Minibinder variants against an MmcQ/YjbR family protein

The target is an MmcQ/YjbR family DNA-binding protein from Pseudoclavibacter helvolus, or possibly one domain of it.

Target sequence: MALTPDERRLALTAGRLFGVMATKAGQESPHPLRAVPFEGGVAVFRAVRGGGMILVGDDESVMFRASSYTFDRALEEFSAGERTQVESFGRG

The starting binder has 90 residues: NEIEVVKPPEGPEPLSPEKLKKEVEKAKTEEEKKKILDDLVDYVASLPVAGIKLSEEQKKMLLEILEKPLGKYVPPKVLKNTKKIIEENQ

The site includes a target strand at L33 to A35, a polar stretch around R46 and R49, and a patch formed by M21, F64, S88 and F89. The binder pairs its first strand with the target strand, runs a loop across the surface, and adds contacts from helices 1, 2 and 4. All structures are modeled and all binding outcomes are predictions from an interface score, not measurements. The starting binder is the first working design.

E23W gives a large predicted loss. The binder's E23, in helix 1, forms a salt bridge with target R49, and the variant has no reliable bound model. Tryptophan removes the charge and adds bulk, either of which could be responsible.

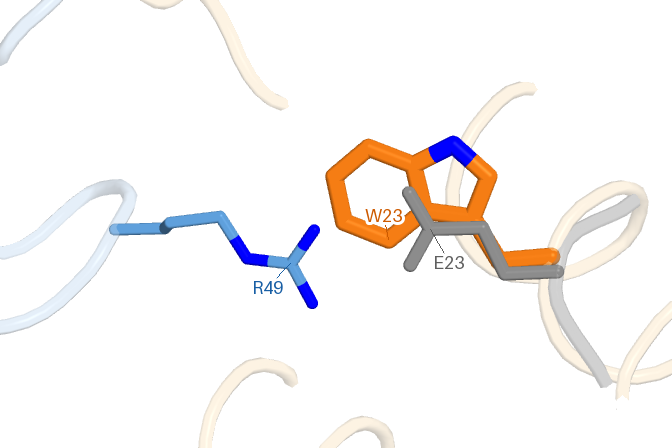
E23W beside target R49, with the old side chain in gray, the new one in orange and target residues in blue. These views use one predicted model apiece and draw its polar contacts as dashes; some don't hold up in repeat predictions, and the text doesn't count them.

With V49N, computed binding goes down sharply. Binder V49, in helix 2, rests against target M21, F64, S88 and F89, whereas the variant cannot be placed with confidence. A polar amide probably pays to shed water in this mostly nonpolar patch.

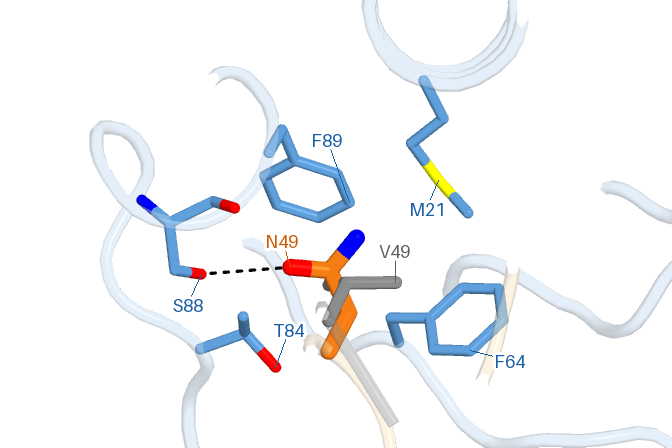
V49N with target M21, F64, T84, S88 and F89.

E23D is inferior by the score. Aspartate keeps the salt bridge to target R49, but binder E13 stops packing against that arginine. Charge alone seems insufficient, and the longer glutamate may hold R49 where other binder residues can reach it.

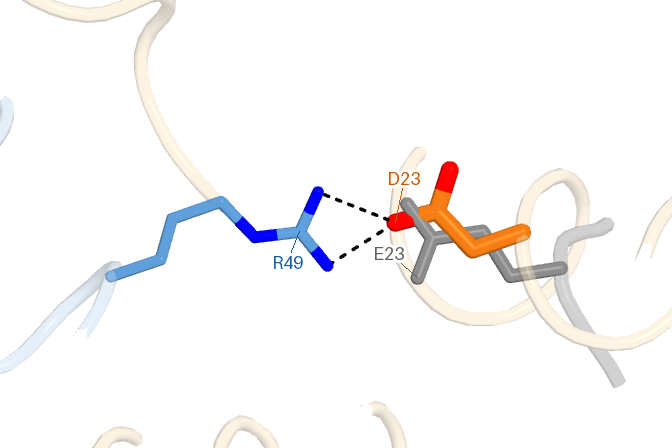
E23D beside target R49.

V41I, V78L and T82A together underperform badly in silico. Binder V41 in helix 2 and V78 in helix 4 both meet target Q27, V78 also lies against G26, and T82 only grazes target A25. No dependable complex emerges. Enlarging both valines may crowd the target loop, but the effects cannot be separated.

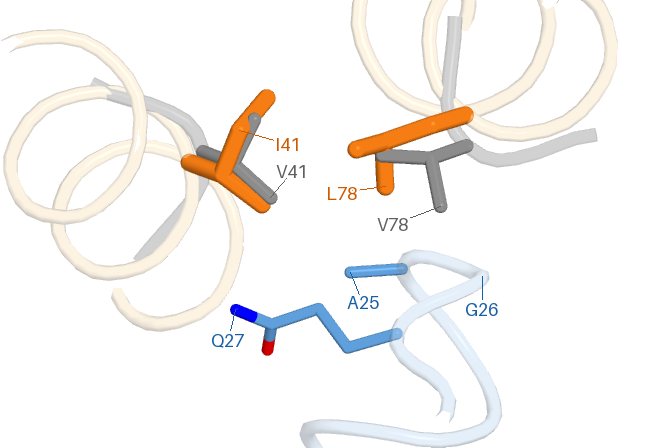
V78L and V41I near target A25, G26 and Q27.

A50I is far inferior by the score. The helix 2 alanine sits against target F64, and with isoleucine the binding mode is uncertain. There may be little room here beyond a methyl group.

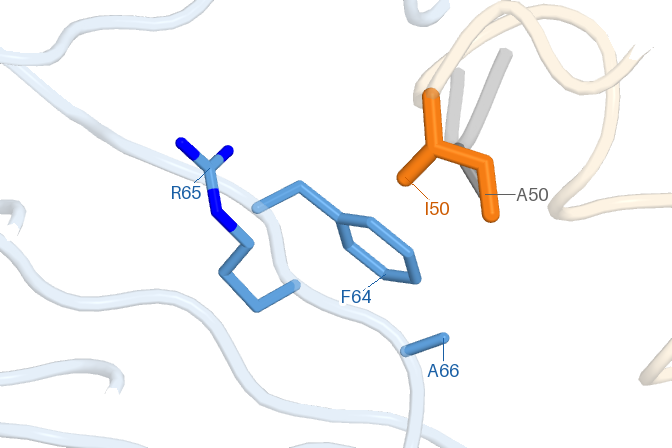
A50I with target F64, R65 and A66.

Combining P8V, E23K and A50S brings a large predicted loss, with no trustworthy pose. The mutations alter the binder loop's contact with target V36 and F71, reverse the charge facing target R49, and put a hydroxyl by target F64. Repulsion between lysine and arginine is plausible, though its share is unknown.

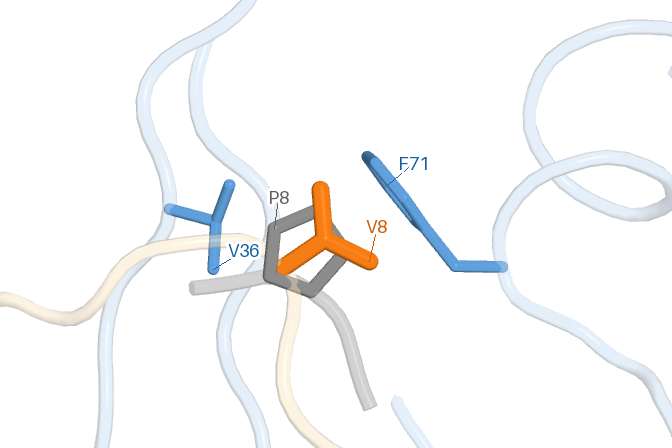
P8V near target V36 and F71.

Computed binding goes down with I3V. In the binder's strand, I3 contacts target A11, L12 and L33. Valine keeps A11 and L33 and picks up L3 and A35, but loses L12. Isoleucine's extra carbon appears to fill this hydrophobic spot better.

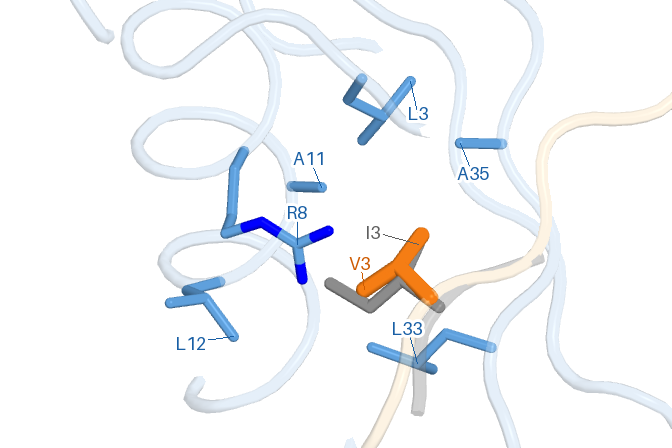
I3V among target L3, R8, A11, L12, L33 and A35.

V49I underperforms by a wide margin in silico and leaves the complex poorly defined. Isoleucine is nonpolar like valine, so this result suggests that the patch around target M21 and F89 also restricts size or shape.

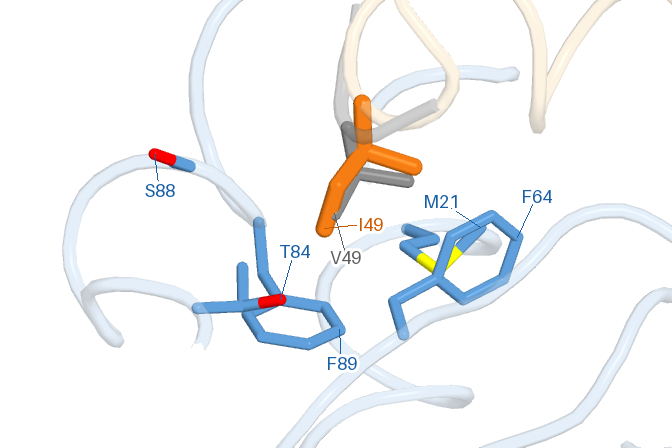
V49I with target M21, F64, T84, S88 and F89.

For A45L with A50V, the predicted loss is large. In helix 2, binder A45 just brushes target M21 and A25, while A50 meets target F64. The variant yields no convincing pose. This fits a closely packed helix face, without showing which enlargement matters.

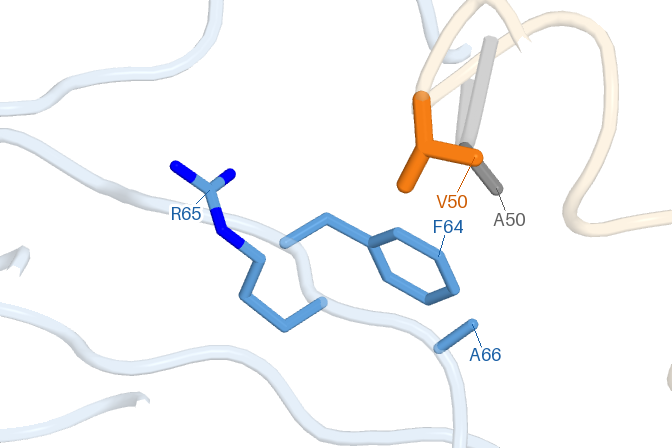
A50V with target F64, R65 and A66.

P9L sends computed binding steeply down. The binder's loop proline lies on target F45, and the leucine variant has no reliable placement. Proline may contribute both a compact surface against the aromatic ring and a restrained backbone.

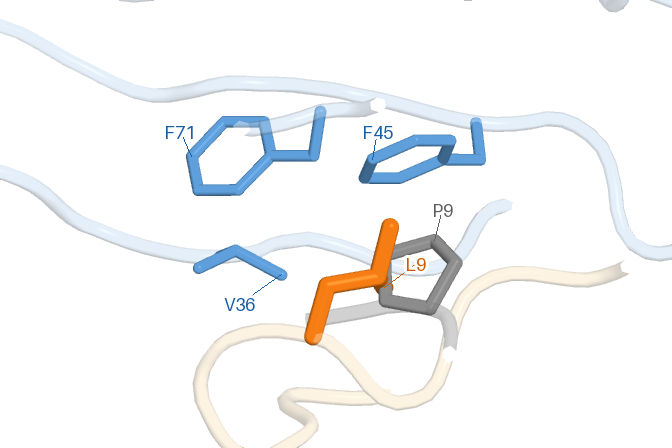
P9L near target V36, F45 and F71.

E4M with L15F is much inferior by the score. Binder E4 makes backbone hydrogen bonds to target L33 and A35 and a salt bridge to R34, while L15 in the binder's loop contacts target R49 and G50. The variant's pose is unresolved. The lost charge, the added ring or both could be the cause.

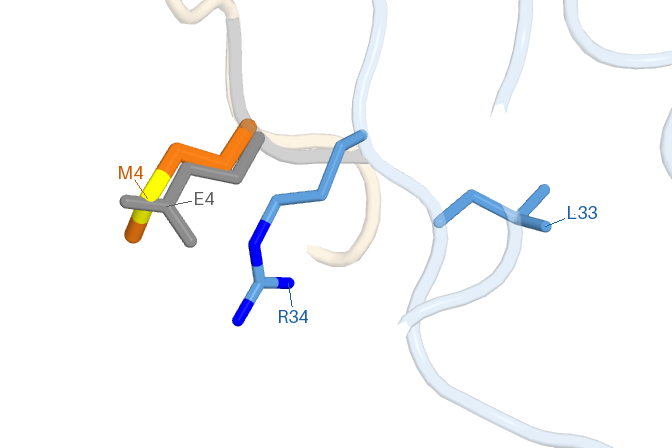
E4M beside target L33 and R34.

D39S with D42N gives a large predicted gain, and both are carried into the working design. In helix 2, S39 gives up a salt bridge to target R49 but still packs against it. D42 had hydrogen bonds to target Q27 and H31 and a salt bridge to R46. N42 keeps Q27 and the contact with target V48, drops H31, and both hydrogen-bonds to and packs against R46. Elsewhere, binder I3, E4 and I85 gain packing on target A35, R34 and K24, respectively. Neutral polar groups may be cheaper to bury than carboxylates, but the credit belongs to the pair.

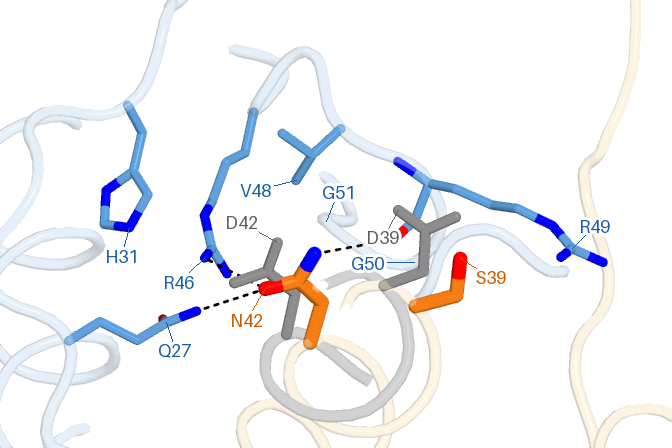
D42N and D39S with target Q27, H31, R46, V48, R49, G50 and G51.

A45R heavily underperforms the new working design in silico. Where alanine made only glancing contact, arginine packs against target A25 and Q27 and hydrogen-bonds to Q27, but also brings positive charge near target R46. The binder's strand gains a backbone hydrogen bond yet loses packing on target R34, A35 and P37. Repulsion or crowding probably outweighs the added contacts.

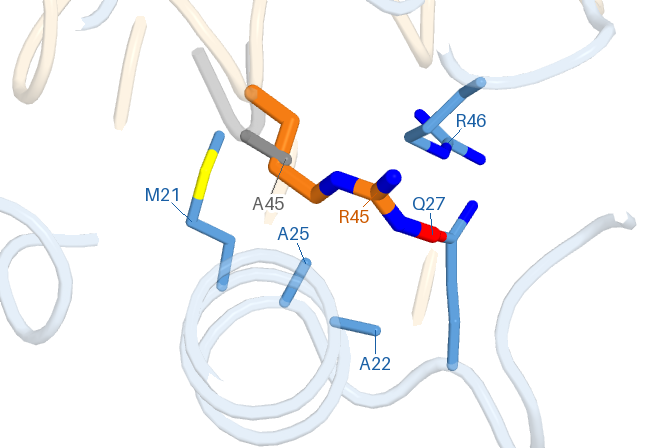
A45R with target M21, A22, A25, Q27 and R46.

E2F leaves computed binding about level and is not kept. Either side chain at this binder strand position scarcely reaches target L33, so the ring seems to find little to bury against. Binder V5 loses contact with target P37 at no evident cost.

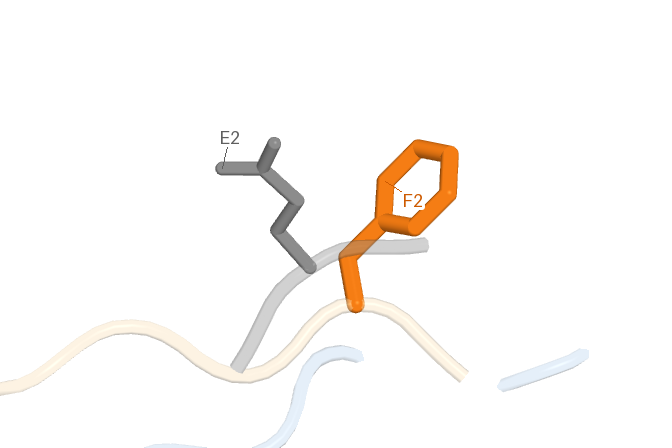
E2F, with no target residue close enough to draw.

V49P is superior by the score and joins the working design. Proline meets the same target residues as valine, M21, F64, S88 and F89, so the contacts do not explain the gain. Given the asparagine and isoleucine results, a compact nonpolar shape may fit best, and proline could also adjust the helix backbone.

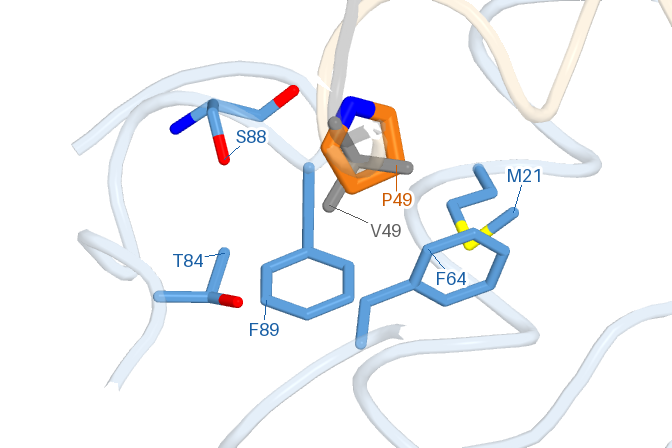
V49P with target M21, F64, T84, S88 and F89.

K22E is about even by the score and is set aside. Neither residue at this helix 1 position keeps steady contact with the target, which may be why the charge reversal matters so little.

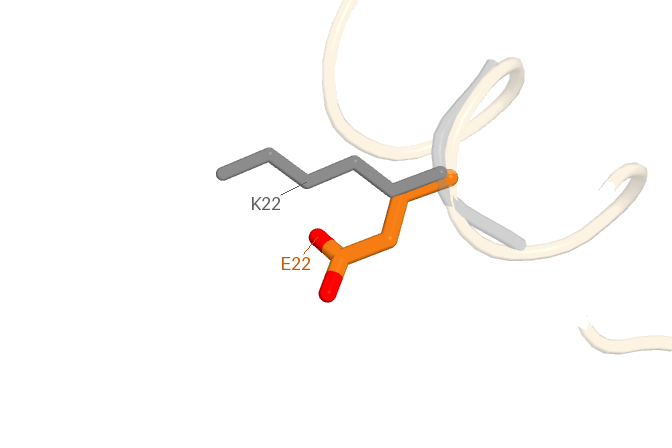
K22E, with no target residue near enough to draw.

With P8K, P14S and K28E, computed binding goes up, and the working design takes all three loop mutations. K8 gives up proline's contacts with target V36 and F71, S14 loosens the contact with target S68, and binder position 28 stays off the interface. Meanwhile, binder P9 gains target F71, E10 forms a salt bridge with target R34, and E13 adds a backbone hydrogen bond to target S68, although binder E4 loses packing on R34. Removing two prolines may let the loop settle better, but no mutation is tested alone.

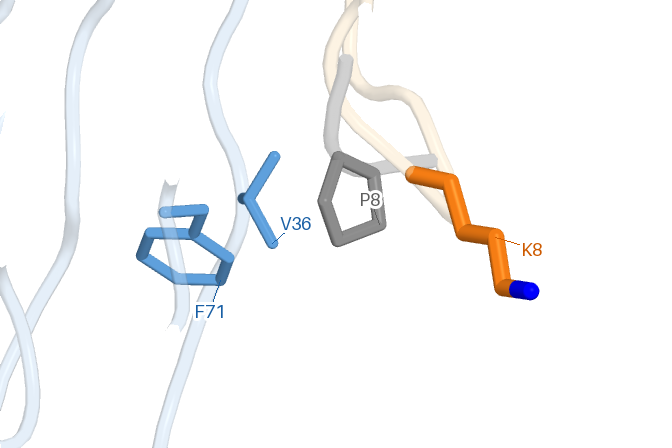
P8K near target V36 and F71.

N1W, S39Y and V78Y together produce a large predicted loss. The binder's previously free first position now contacts target G15 and L33. Y39 reaches target G50 but loses the hydrogen bond that S39 by now makes to target R49. Y78 extends from target G26 to Q27 and E28, with hydrogen bonds to the target backbone. However, binder K77 loses target G26, and N81 loses its hydrogen bond to the backbone of target K24. The rings may displace well-seated neighbors, though none can be singled out.

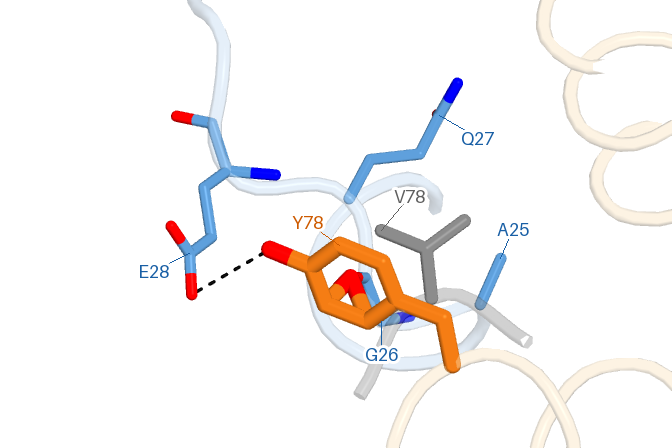
V78Y with target A25, G26, Q27 and E28.

The best design carries P8K, P14S, K28E, D39S, D42N and V49P. It is far superior to the start by the score, and its interface is modeled with confidence.

Final sequence: NEIEVVKKPEGPESLSPEKLKKEVEKAETEEEKKKILDSLVNYVASLPPAGIKLSEEQKKMLLEILEKPLGKYVPPKVLKNTKKIIEENQ

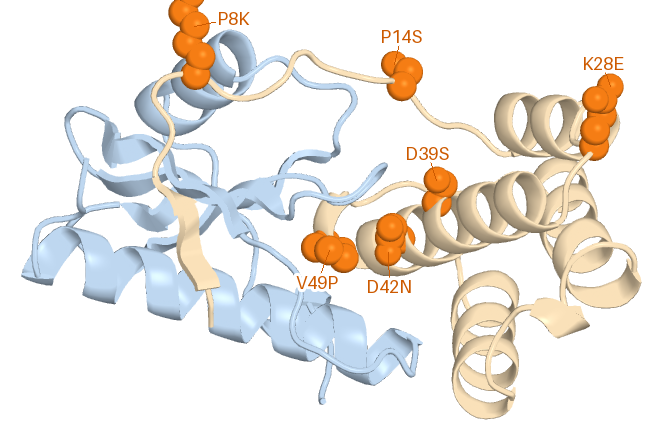
The final complex, with the target in pale blue, the binder in pale orange and side chains that differ from the start as orange spheres.

The predictions favor a binder whose strand pairs with target L33 and A35, with isoleucine at position 3 and proline at 9 against target F45 and F71. Target R49 is best served by glutamate at binder position 23, alongside the neutral pair S39 and N42, which hydrogen-bond to target R49, R46 and Q27. The patch around target F64 prefers compact nonpolar residues, proline at binder position 49 and alanine at 50. Binder E4 and E10 pair with target R34, and helix 4 lies along target K24 to G26, though their individual contributions are not isolated.

The predictions disfavor shortening binder I3 or E23, placing asparagine at 49, putting arginine near target R46, and adding bulk to the contact face of helix 2. Even where larger side chains make new contacts, the favored design is the one with the compact fit.